# A nanobody against a bacterial nucleotidyl transferase domain

The target was a bacterial protein containing a polymerase nucleotidyl transferase domain. Its site combined a largely hydrophobic helical surface with the exposed edge of a strand.

Target sequence: MAQIDPSVIKKASTALRVVSRLASVDGAYLFGSQVEGMSDPWSDIDLAVFVEDFEKWNLRDWVRASVEVQKEAGDDVEVHFFPATALRERDPAGFAAWILTHGVDMRVVANCALSS

Starting nanobody: QVQLVESGGGVVQTGDSLMLSCTVSGHTYRIYLMGWFRQTPRKQREFVAAISAISDMPIYGNSVKGRFTVSRDNAKNMVYLRMNSLKPEDTAVYFCAVSSRFSLLLLALGKLDYWGQGTQVTVSS

Each variant was made from the template, the best design so far, and compared with it. Numbering is sequential along each chain rather than by an antibody scheme, and residues belong to the nanobody unless assigned to the target. All structures and binding effects are computed estimates, still unconfirmed by experiment.

## Variant 1

With Arg30 to Lys, Leu104 to Ile, Leu105 to Phe and Leu107 to Trp, predicted affinity diminished versus the template. In CDR3, Leu104 had rested against target Trp62, Val63 and Phe81, while Leu105 and Leu107 only grazed the surface. The two new aromatics may have been too bulky, but no reliable pose emerged to show this.

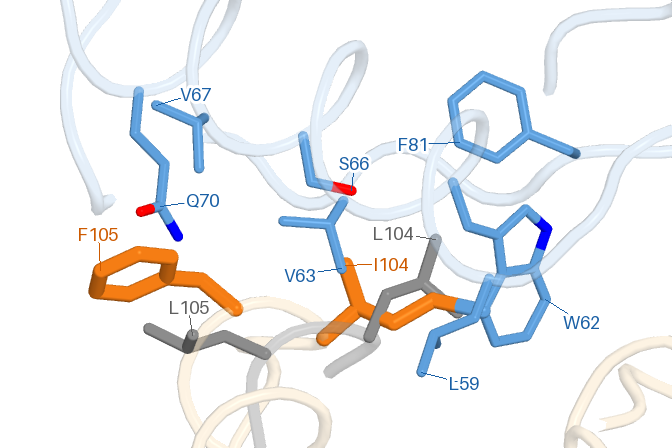
Leu104 to Ile and Leu105 to Phe near target Trp62, Val63 and Phe81, with old side chains gray, new ones orange and target residues blue. Here and below, any dashes link polar atoms that lie close in one sampled model; a bond that most other predictions lack is treated as absent in the text.

## Variant 2

When Arg30 to Lys, Ser55 to His, Pro58 to Ile and Ala108 to Asp were introduced, predicted binding weakened. The binding geometry became uncertain. Ser55 in CDR2 had hydrogen-bonded to the backbone of target Phe81, and Ala108 had touched target Leu59, a nonpolar neighbour unlikely to welcome a carboxylate.

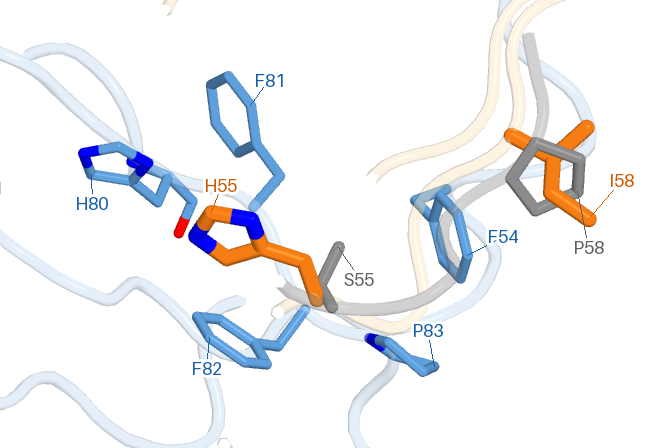
Ser55 to His and Pro58 to Ile, overlaid on the template's pose, near target Phe54, Phe81 and Phe82.

## Variant 3

The net effect of Ala53 to Val, Met57 to Ala, Leu106 to Arg and Leu112 to Met was to reduce modelled binding. Only Met57 had made steady contacts, with target Phe54 and Phe81. Without a dependable pose, its shortening could not be separated from indirect effects on the loops.

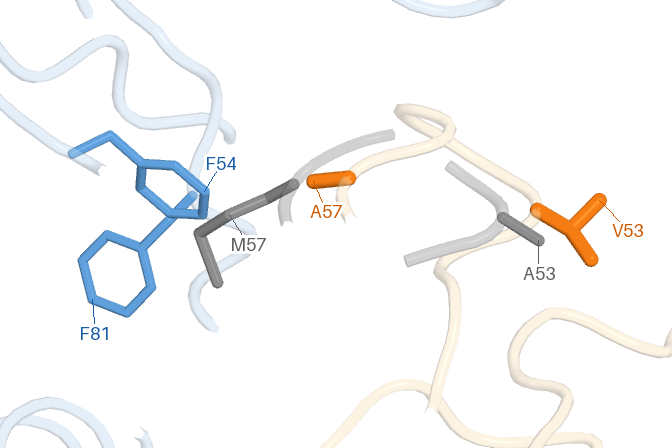
Met57 to Ala and Ala53 to Val, shown with target Phe54 and Phe81.

## Variant 4

The variant combining Arg30 to Val, Ile59 to Tyr, Phe102 to Tyr and Leu107 to Val showed reduced predicted binding. It could not be placed with confidence. Ile59 had lain against target Leu59, and Phe102 against target Val79 and His80, so two packing side chains had each acquired a polar hydroxyl.

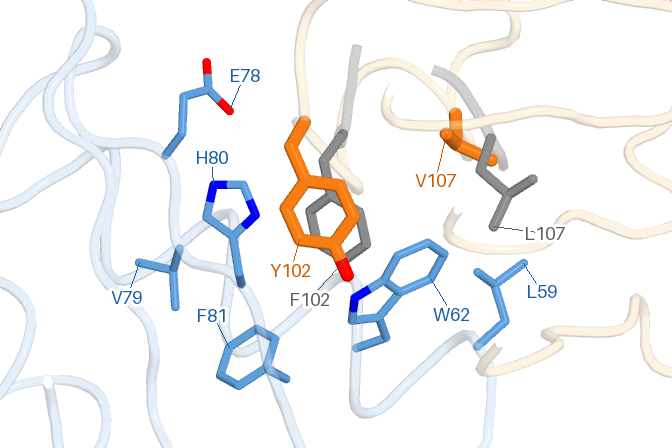
Phe102 to Tyr and Leu107 to Val near target Leu59, Val79 and His80.

## Variant 5

With Met57 to Trp, Pro58 to Tyr, Ile59 to Thr and Phe102 to Asn, computed affinity fell below the template's. Met57 and Pro58 had both met target Phe54. Smaller polar residues at 59 and 102 plausibly gave up hydrophobic packing, although the new contacts remained unresolved.

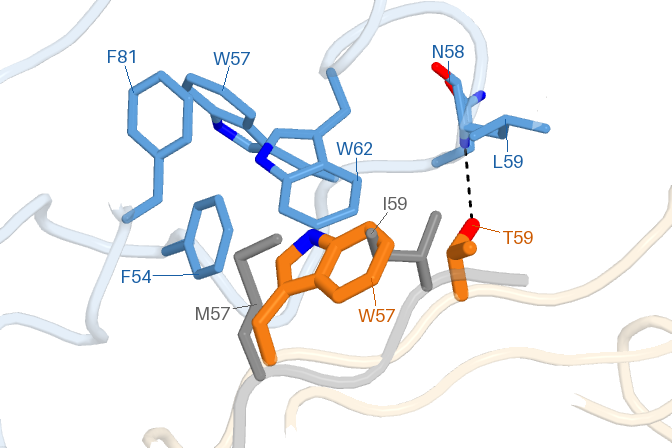
Met57 to Trp and Ile59 to Thr near target Phe54, Leu59 and Trp62.

## Variant 6

When Ile54 to Val, Pro58 to Ile, Phe102 to Arg and Leu104 to Ala entered the template, expected binding weakened. No convincing pose formed. Ile54 had packed against target Phe82 and Phe95, and trimming both it and Leu104 probably left aromatic surface uncovered.

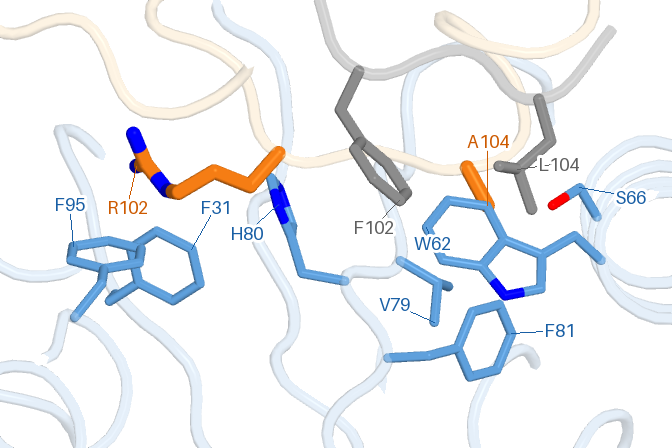
Leu104 to Ala and Phe102 to Arg near target Trp62, His80 and Phe81.

## Variant 7

Together, Ile54 to Pro, Ser55 to Asn, Phe102 to Leu and Ala108 to Glu reduced predicted binding. The model settled on no clear arrangement. Proline may have distorted CDR2, while position 102 lost its ring beside target His80 and a charge again replaced a contact with target Leu59.

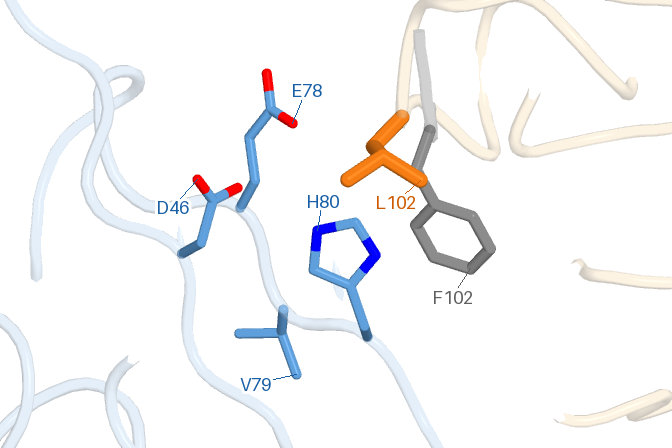
Phe102 to Leu, overlaid on the template's pose, near target Val79 and His80.

## Variant 8

The variant carrying Arg30 to Gln, Ile54 to Tyr, Leu107 to Pro and Ala108 to Val showed weaker modelled binding. Its pose was doubtful. Tyrosine may have crowded target Phe82 and Phe95, or proline may have bent CDR3. The starting nanobody remained the template.

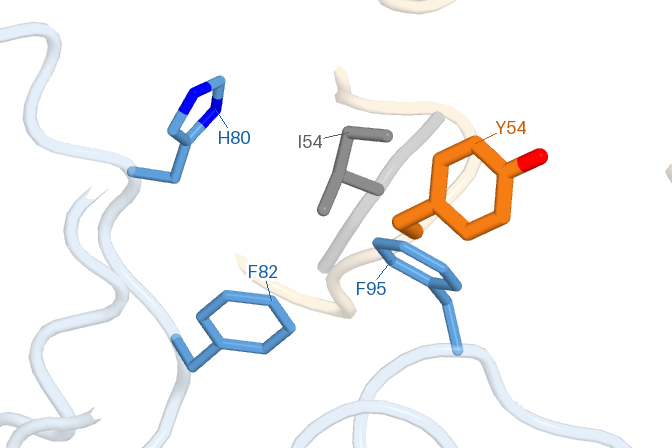
Ile54 to Tyr, overlaid on the template's pose, near target His80, Phe82 and Phe95.

## Variant 9

With Tyr32 to Lys, Met57 to Trp, Phe102 to Tyr and Leu104 to Ile, predicted affinity improved greatly over the template. In CDR1, Tyr32 had leaned on target His80; Lys32 instead formed a salt bridge with target Glu78. Tyr102 packed against target Glu78 and His80 and hydrogen-bonded to the backbone of target Val79. Trp57 and Ile104 left target Phe81, the former reaching target Glu55 and Pro83, the latter target Ser66. Ser55 and Asn62 lost their hydrogen bonds.

Only Lys32 had not already appeared in a weaker variant, which suggested, without isolating it, a role for charge pairing. All four changes were carried forward.

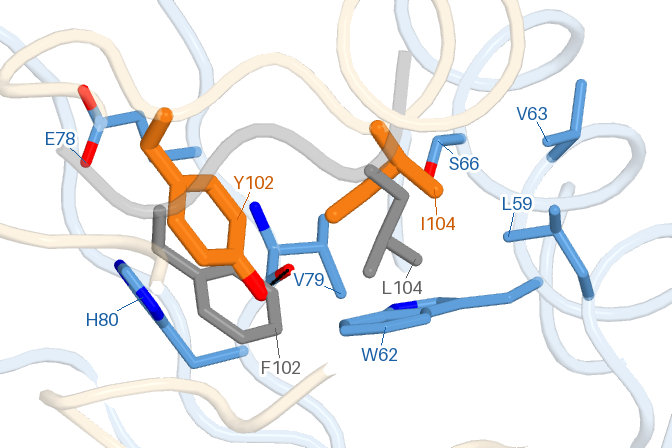
Leu104 to Ile and Phe102 to Tyr near target Trp62, Ser66, Glu78 and His80.

## Variant 10

When Ile54 to Asp, Ile59 to Leu, Ile104 to Leu and Leu105 to Lys were introduced, predicted binding weakened sharply. No trustworthy pose remained. Ile54 had nestled among target Phe31, His80 and Phe95, and Leu105 had touched target Val67. Charges in these largely nonpolar settings were probably costly to strip of water.

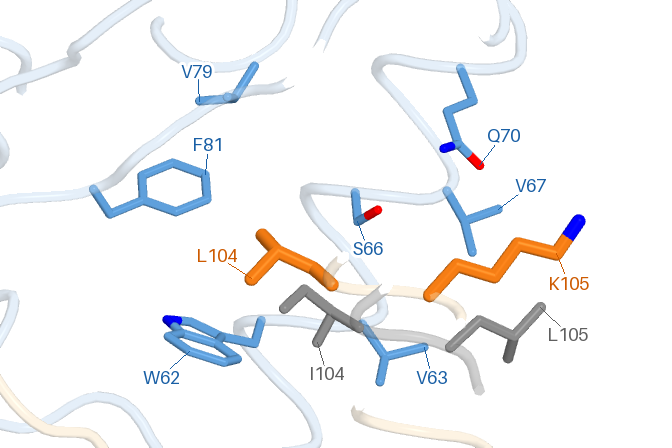
Ile104 to Leu and Leu105 to Lys near target Trp62, Ser66 and Val67.

## Variant 11

The combined effect of Trp57 to Ala, Tyr102 to Phe, Leu105 to Ile and Ala108 to Leu was a large boost in computed binding. Ala57 kept target Phe54 and exchanged target Glu55 and Pro83 for Trp62. Phe102 packed against target Trp62 and Glu78 through His80, its backbone hydrogen-bonding to that glutamate. Ile105 extended from target Val67 to Ser66 and Gln70, while Leu108 retained target Leu59.

Elsewhere, Lys32 gained a salt bridge to target Asp46, Ser55 recovered its hydrogen bond, and Arg101 bonded to the backbone of target Asp75. Phe47 and Ile59 left target Leu59, and Ile104 left target Val63. The interface seemed to have reseated as a whole, and this variant became the template.

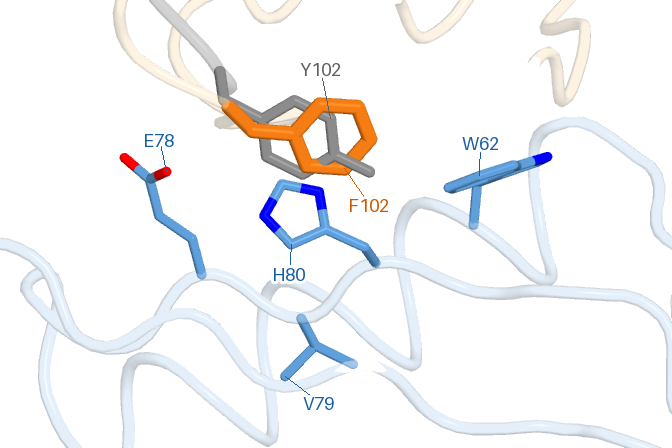
Tyr102 to Phe near target Trp62, Glu78, Val79 and His80.

## Variant 12

The variant with Lys32 to Thr, Ile54 to Phe, Ile59 to Phe and Ile105 to Leu showed much lower predicted binding. It lacked a credible pose. Lys32 had paired with target Asp44, Asp46 and Glu78, an acidic cluster that short, neutral threonine could not offset. The new rings may also have crowded their neighbours.

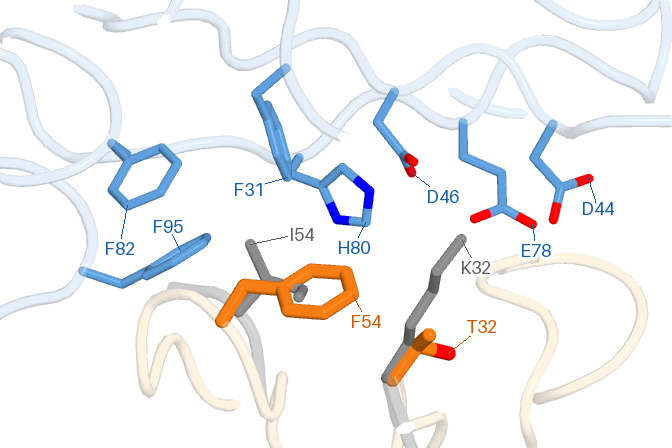
Ile54 to Phe and Lys32 to Thr, overlaid on the template's pose, near target Phe31, Asp44, Asp46, Glu78 and Phe95.

## Variant 13

With Tyr29 to Phe, Ala53 to Gly, Ala57 to Met and Ile104 to Leu, expected affinity dropped far below the template's. Positions 29 and 53 made no steady contact before or after, and Leu104 kept target Trp62 and Ser66. Met57 traded target Trp62 for Pro83. Phe102 also lost target Trp62, Lys32 lost target Asp44, and Leu108 gained target Val63. These modest shifts did not fully explain so large a fall.

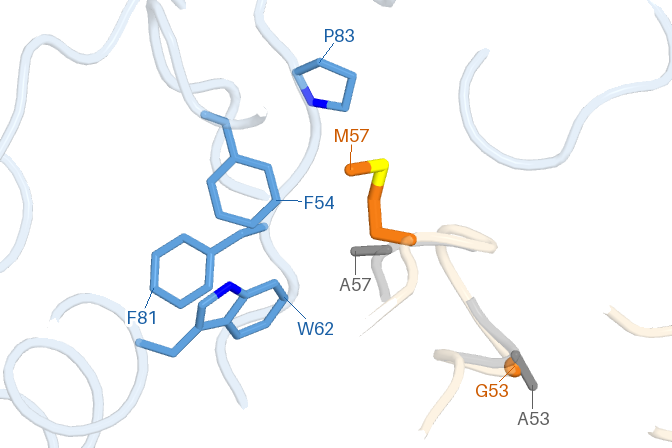
Ala57 to Met and Ala53 to Gly near target Phe54, Trp62 and Pro83.

## Variant 14

When Ile54 to His, Pro58 to Tyr, Ile59 to Asp and Phe102 to Trp were introduced, modelled binding weakened severely. The nanobody's placement became unreliable. Aspartate put a charge where Ile59 had met target Trp62, and tryptophan may have outgrown the space between that ring and the target strand.

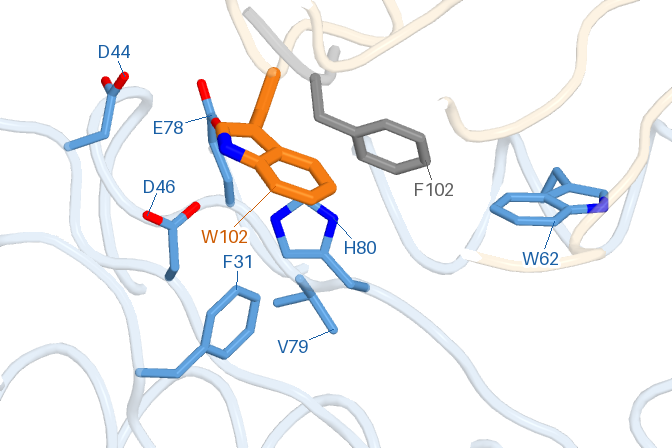
Phe102 to Trp, overlaid on the template's pose, near target Trp62, Glu78 and His80.

## Variant 15

Together, Lys32 to His, Ser55 to Trp, Pro58 to Trp and Leu108 to Ile greatly reduced predicted binding. No well-defined complex resulted. Mostly neutral histidine was probably a poor partner for the target's acids, and Trp55 replaced a small hydroxyl that had bonded to the backbone of target Phe81.

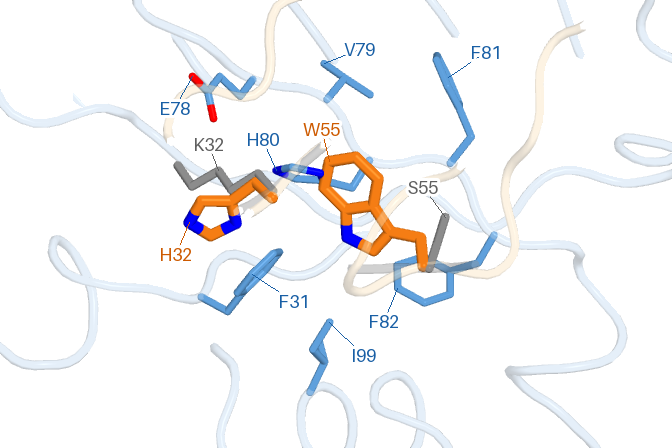
Ser55 to Trp and Lys32 to His, overlaid on the template's pose, near target Glu78, Phe81 and Phe82.

## What the target favors

Variant 11 was the best design overall, with a confidently modelled interface and far stronger predicted binding than the start. It differed by Tyr32 to Lys, Met57 to Ala, Leu104 to Ile, Leu105 to Ile and Ala108 to Leu.

Final nanobody: QVQLVESGGGVVQTGDSLMLSCTVSGHTYRIKLMGWFRQTPRKQREFVAAISAISDAPIYGNSVKGRFTVSRDNAKNMVYLRMNSLKPEDTAVYFCAVSSRFSIILLLLGKLDYWGQGTQVTVSS

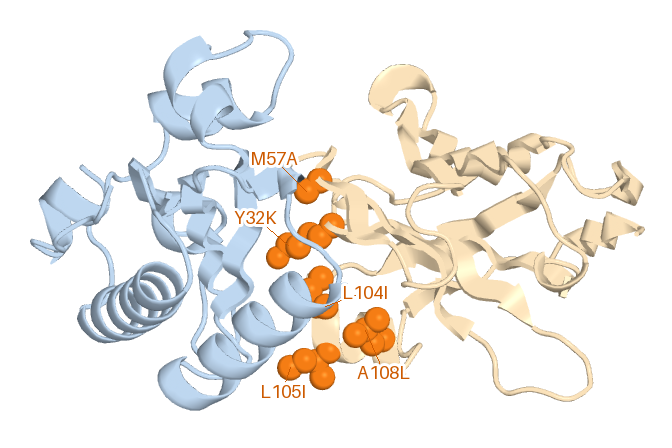
The final complex, with the target pale blue, the nanobody pale orange and side chains differing from the start as orange spheres.

No change was tested alone, so these preferences are inferences from combinations. The predictions favored a long cationic side chain, Lys32, facing target Asp44, Asp46 and Glu78. They favored Phe102 between target Trp62 and the strand, though tyrosine was also accommodated. Aliphatic residues covered the rest: Ile54 against target Phe31, His80 and Phe95, and Ile59, Ile104, Ile105 and Leu108 along the helix spanning target Leu59 to Gln70. Small Ser55, with Lys65 and Arg101, supplied hydrogen bonds to the target backbone. Position 57 depended on context, with alanine in the best combination.

The predictions disfavored combinations that removed the charge at 32, replaced Ile54, Ser55 or Pro58, or put charged side chains on the hydrophobic contacts at 54, 59, 102, 105 and 108.